# A minibinder for bacterial D-aminoacyl-tRNA deacylase

The target is bacterial D-aminoacyl-tRNA deacylase: MKVVIQRVSEASVTVNQEEISRISSGFLLLIGVSEEDTQEDADWLVKKVVQLRVFSDDSGKMNRSIQDIQGEILCVSQFTLFADYKKGNRPSFIKAAKPDIAIPLFEYFKAQISKYQIPVKSGVFGADMKVSLLNDGPVTILMDSKTKE

The starting binder is: GRKPKLRLLSFKPKYELKNLKYEKDYTLYYGEADAIDEDGKRYKASAILWISKDTGEIVEAVFWDIVRVQ

Modelled complex:
């Protein structure tokens, strides 16, 4: 499972010209599910995201987590994180999970974050979404449950 | 932001979450919930319910996309 984490001062999702979700300070998460993913992959990533210290303390050092700042999380499904671009310039997404695997794990991922008492907002799985964000930093981190760096 | 502490009032199931390898003792439903906080304020939310296969009882409810209603 792959997650792109962007630290934001604001983010929102618009579908059919209607804003369906919005957060203030916190994270925008772009979440990609592979065919091989399980709840173990989701649980590991959720823990890493919640514990990630990328917010400034009183001395300006990155020592605070999203819980320490009482931040919010906006979750957006993003199968294109499994782009295979080795041959030609048209990417393939064959490693991305089909909806019958991807949707349950995406919903489970959001629920696991919510258990940490963090406000969770969501996009719509598979919709044509307009994602707006202000990356505050910038801070962008890629996590992959299969390569655990 | 602050997440309110919620109690389930009603639930409209949308679908069962299948293909979750480690949820052997539970049936999980995703759907829409009406919920209430400790102060009697009402909310709409997305929710997952864990339902015991043995008892048919709801053992856990987890909420997100929480919106205050009138």

Every structure and binding outcome here is computed rather than measured.

## The binder's sheet and N-terminal loop

With I48F/D65L in place, the binder is predicted to fall far short of the starting design, which remains the template, the best design so far. There, binder Ile48 rests against target Glu107, while binder Asp65 touches target Lys121 and hydrogen-bonds to the backbones of Val120 and Ser122. The mutant cannot be placed reliably, so crowding by phenylalanine and loss of the polar aspartate are only possible explanations.

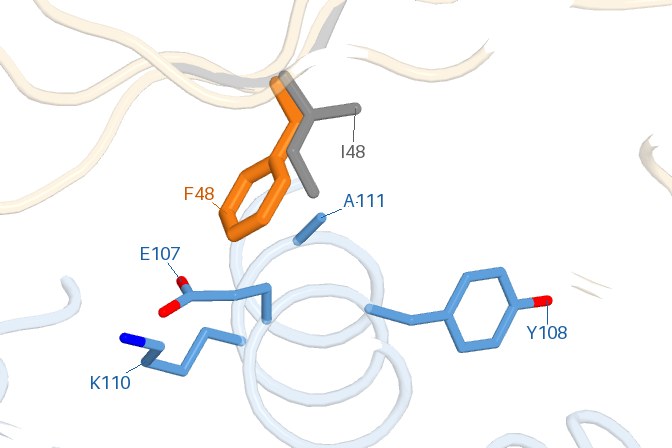
I48F overlaid on the template's pose, with the old side chain gray, the new one orange, and target Glu107, Tyr108, Lys110 and Ala111 blue. The close-ups each come from a single predicted structure, whose polar contacts are dashed; the description keeps to bonds found in a majority of the models.

The Y30A/F63W mutant loses a great deal of predicted affinity and has no dependable pose. Alanine removes the ring that binder Tyr30 lays against target Glu107. Binder Phe63 bonds to target Ser114 through its backbone, which tryptophan could also do, but either substitution may be responsible.

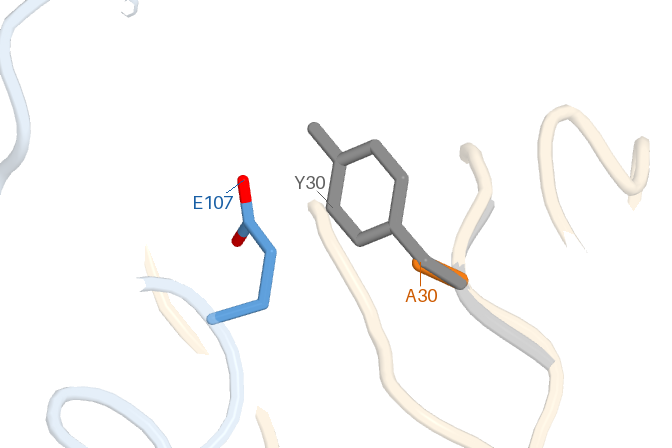
Y30A overlaid on the template's pose, beside target Glu107.

When E60D/W64F is introduced into the template, modelled binding declines sharply. Binder Glu60 forms a salt bridge with target Lys115, and binder Trp64 covers target Lys110, Ala111 and Val120. Both replacements keep the general chemistry but shorten the reach, which may matter, although there is no trustworthy mutant complex to check.

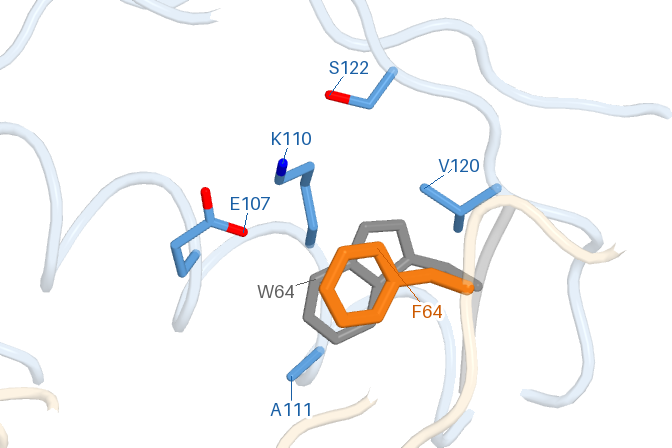
W64F overlaid on the template's pose, near target Lys110, Ala111 and Val120.

Following K3R/D65L, the binder is expected to bind far less tightly, and its position becomes uncertain. Binder Lys3 hydrogen-bonds to target Ser114 and lies along Gln117, Ile118 and Pro119; arginine keeps the charge but has a broader tip. A second large loss involving D65L casts suspicion on that substitution without isolating it.

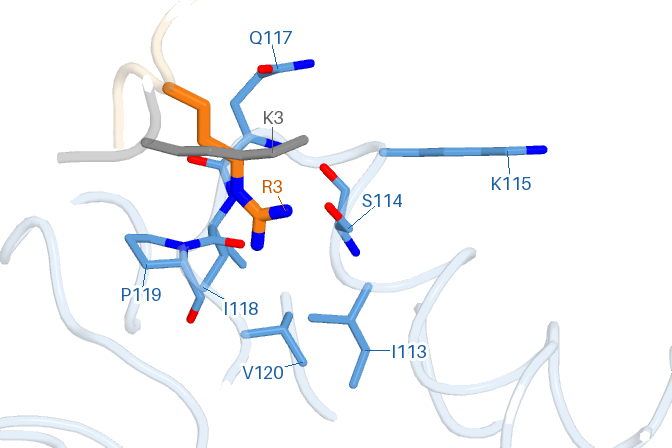
K3R overlaid on the template's pose, near target Ser114, Gln117, Ile118 and Pro119.

With K3M/I51V in place, the binder is predicted to outperform the template, and both substitutions are carried forward. Binder Met3 gives up the contacts with target Ser114 but still lies against Gln117, Ile118 and Pro119. An uncharged, flexible chain plausibly suits this largely nonpolar loop. Binder position 51 has no persistent target contact before or after, though it could contribute through the fold. Elsewhere, binder Tyr22 loses its packing against target Gln39.

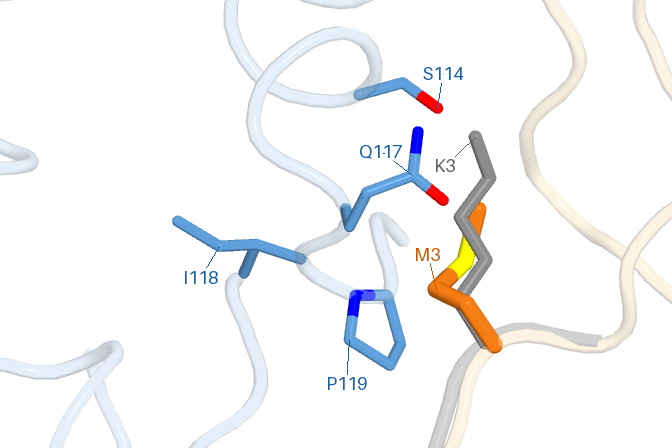
K3M with target Ser114, Gln117, Ile118 and Pro119.

## Along the target helix

The Y15R mutant loses predicted affinity. Binder Arg15 still touches target Ile103, as the tyrosine does, but binder Leu17 comes away from target Glu107. The aromatic ring may be the better cover for an isoleucine, and may help position the neighbouring binder loop.

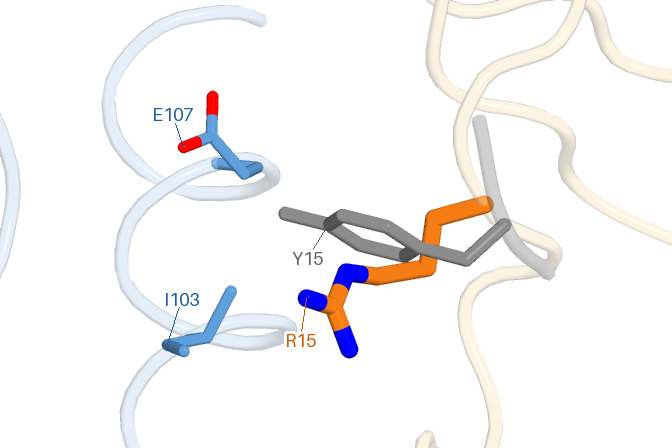
Y15R with target Ile103 and Glu107.

When L20V/W64M is introduced, predicted binding declines. Binder Leu20 reaches target Gln39, Pro104 and Leu105, whereas the shorter valine reaches only Gln39. Nearby, binder Leu17, Asn19 and Tyr22 let go of target Glu107, Asp100 and Thr38, respectively. Binder Met64 keeps the tryptophan's partners, and binder Asp65 gains a salt bridge to target Lys110 and a hydrogen bond to Ser122. The lost contacts thus cluster around the valine.

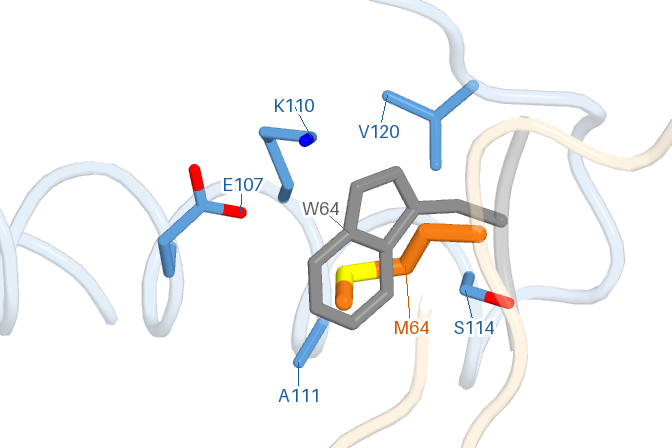
W64M with target Glu107, Lys110, Ala111, Ser114 and Val120.

Following R2S/I48K, the binder is expected to hold the target much less tightly, and no convincing complex emerges. Binder Arg2 only grazes target Pro119, while binder Ile48 sits against target Glu107. Lysine might seem a natural partner for that glutamate, but burying a charge between sheet and helix can cost more than a salt bridge returns. That is conjecture, since R2S comes with it.

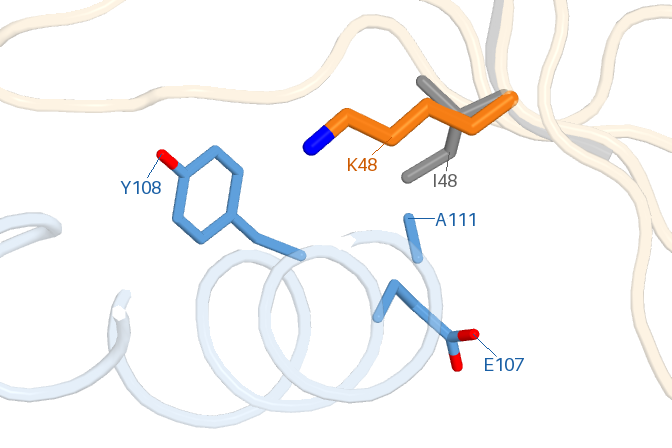
I48K overlaid on the template's pose, facing target Glu107, Tyr108 and Ala111.

With W64M alone in place, the binder outperforms the template in the prediction and replaces it. Binder Met64 retains target Lys110, Ala111 and Val120, perhaps fitting them more easily than a rigid indole. Binder Asp65 gains a salt bridge to target Lys110, binder Tyr22 trades target Thr38 for Gln39, and binder Ile66 loses its backbone hydrogen bond to target Lys121. Since this mutant differs from L20V/W64M only at position 20, that earlier decline points to the valine.

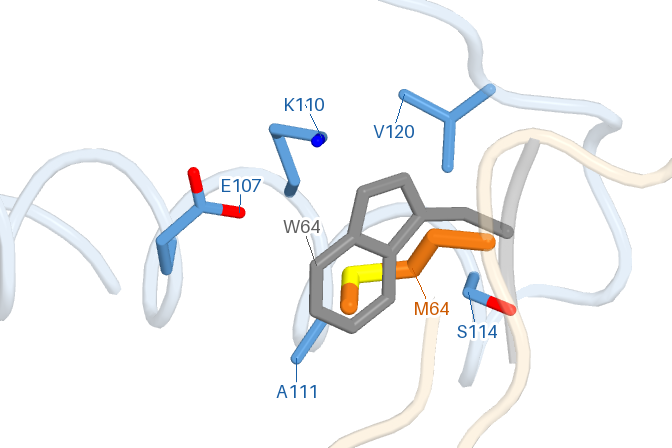
W64M near target Lys110, Ala111 and Val120.

## The binder's loops and adjoining strands

The L20P/I48V mutant loses much of its predicted affinity. Binder Pro20 makes no lasting target contact, and binder Leu17, Asn19 and Lys21 lose their holds on target Glu107, Asp100 and Gln39, respectively. New contacts, including a salt bridge from binder Lys21 to target Asp43, do not compensate. Binder Val48 meets target Ala111 instead of Glu107. Proline restricts the backbone and lacks leucine's reach, so a rearranged loop is a likely cause.

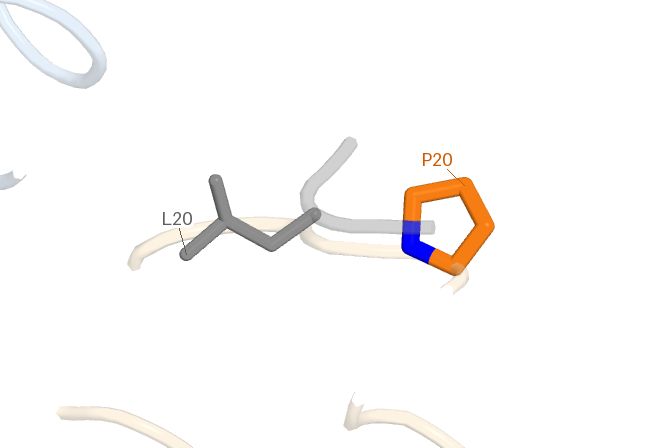
L20P, with the template overlaid on the mutant's pose and no target residue near enough to draw.

When K18E/K21L is introduced, computed binding drops steeply, leaving no reliable pose. Binder Lys18 only brushes target Asp100 and Pro104, and binder Lys21 bonds to target Gln39 through its backbone. These contacts explain little, though removing two positive charges and adding a negative one may be unfavorable beside this acidic surface.

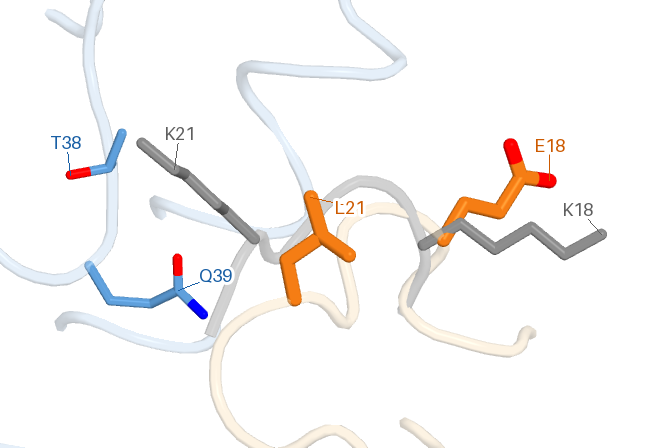
K18E/K21L overlaid on the template's pose, with target Thr38 and Gln39.

Following N19G/Y22F, the binder is predicted to bind less tightly. Binder Gly19 loses the asparagine's hydrogen bond to the backbone of target Asp100. Binder Tyr22 lies against target Gln39 and Glu40 and hydrogen-bonds to the latter, whereas phenylalanine, lacking the hydroxyl, settles on target Tyr108. Binder Leu17 also leaves target Glu107. Both polar groups may help keep the loop in register.

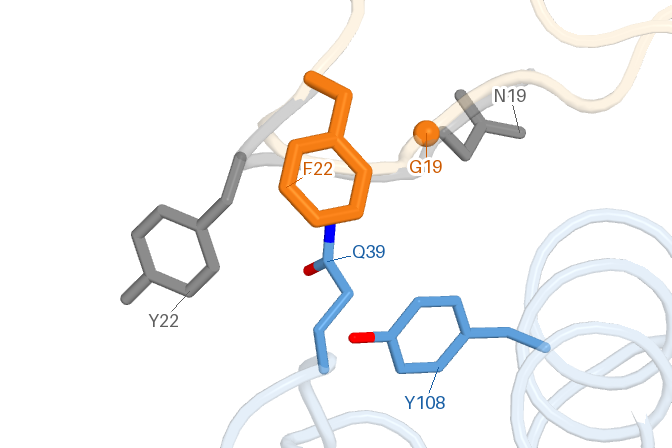
N19G/Y22F, with the template overlaid on the mutant's pose, near target Gln39 and Tyr108.

With Y15L/D65S in place, the binder is predicted to underperform the template by a wide margin. Leucine removes the binder's ring from target Ile103, and serine cannot reproduce the salt bridge from binder Asp65 to target Lys110. Backbone pairing with target Val120 could survive in principle, but the mutant's placement is too uncertain to tell.

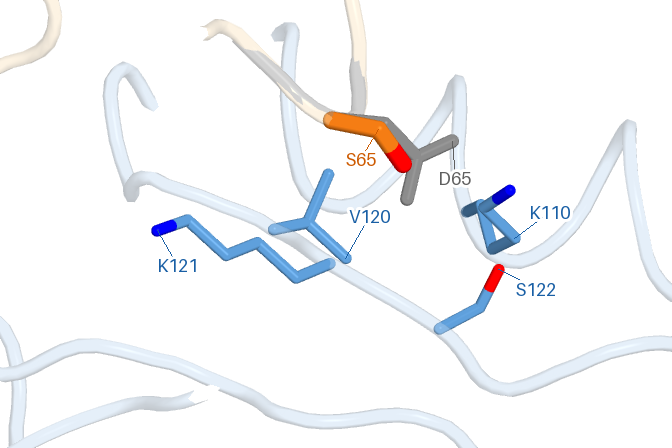
D65S overlaid on the template's pose, with target Lys110, Val120, Lys121 and Ser122.

The M3T/Y30E mutant suffers a large loss of predicted affinity and finds no credible pose. Threonine may be too short to replace binder Met3 against target Gln117 and Pro119. Glutamate in place of binder Tyr30 would put a negative charge beside target Glu107, so repulsion is another candidate.

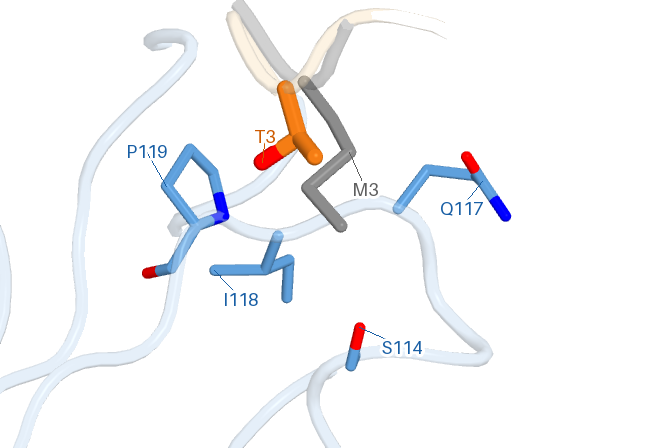
M3T overlaid on the template's pose, with target Ser114, Gln117, Ile118 and Pro119.

When R2W/N19S is introduced, modelled binding declines. Binder Trp2 skims target Pro119 just as arginine does, and binder Ser19 keeps the hydrogen bond to the backbone of target Asp100, so the direct contacts do not explain the result. The loop seems to shift: binder Leu20 gains target Tyr108, while binder Leu17 and Tyr22 lose their packing against target Glu107 and Gln39, respectively.

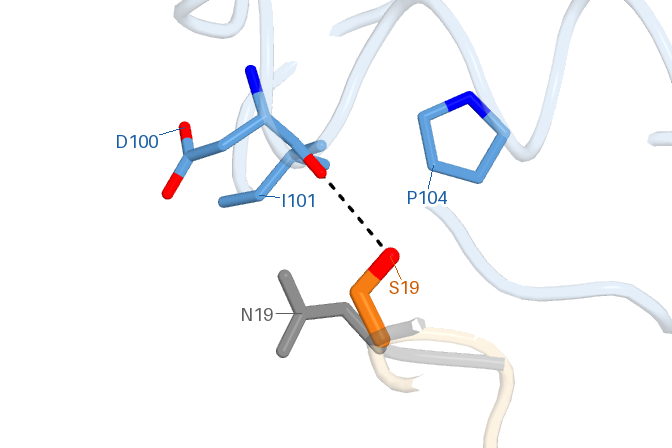
N19S with target Asp100, Ile101 and Pro104.

Following I48V/V59A, the binder is expected to bind more tightly, and it becomes the template. Binder Val48 rests on target Ala111 instead of Glu107, while binder position 59 makes no consistent target contact in either form. Binder Leu20 and Trp50 gain target Tyr108 and binder Tyr22 regains target Thr38, although binder Asp65 loses its salt bridge to target Lys110. The smaller valine may let the sheet settle against the helix. However, I48V also appears in the unfavorable L20P mutant and is never tested alone, so V59A may share the credit.

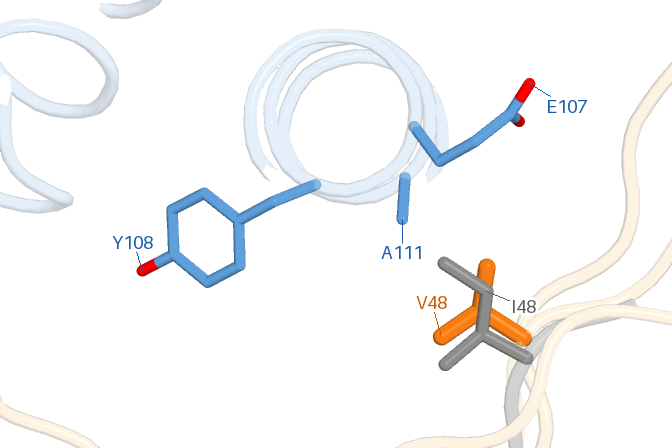
I48V with target Glu107, Tyr108 and Ala111.

## The interface as a whole

The best design carries K3M/I48V/I51V/V59A/W64M and is predicted to bind far better than the start, with a confidently modelled interface.

Its sequence is: GRMPKLRLLSFKPKYELKNLKYEKDYTLYYGEADAIDEDGKRYKASAVLWVSKDTGEIAEAVFMDIVRVQ

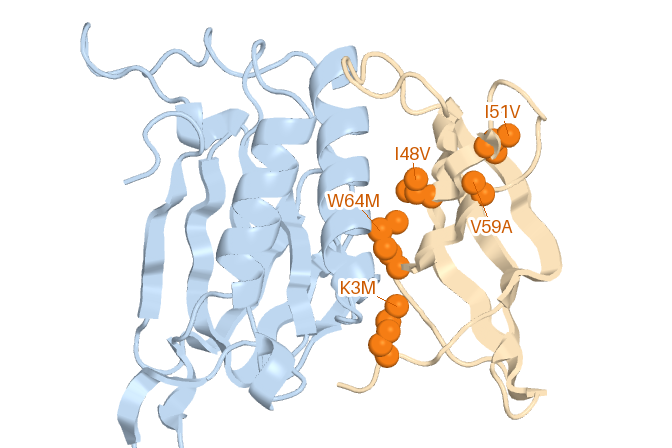
The final complex, with the target pale blue, the binder pale orange and the side chains that differ from the start as orange spheres.

The predictions favor a mostly hydrophobic binder face along the target helix from Ile103 to Lys115. The binder supplies aromatic rings at Tyr15, Tyr30 and Trp50, compact side chains at Val48 and Val62, and a flexible Met64, the only substitution shown to help on its own. At the edge, binder Met3 lies against target Gln117 and Pro119, and binder Glu60 pairs with target Lys115. Binder Asp65 bonds to the backbones of target Val120 and Ser122, and appears worth keeping even without its salt bridge.

In the binder's loop, the models favor leucine at position 20, long enough to span target Gln39, Pro104 and Leu105, flanked by the polar groups of binder Asn19 and Tyr22. The contact between binder Leu17 and target Glu107 is a useful sign, since it disappears in every weaker mutant that can still be placed.

The predictions most directly disfavor arginine at binder position 15 and valine at 20. Less certainly, because the evidence comes from paired substitutions, they argue against proline at 20, bulk or charge at 48, removing the ring at 30, replacing Asp65 and stripping the loop of its lysines.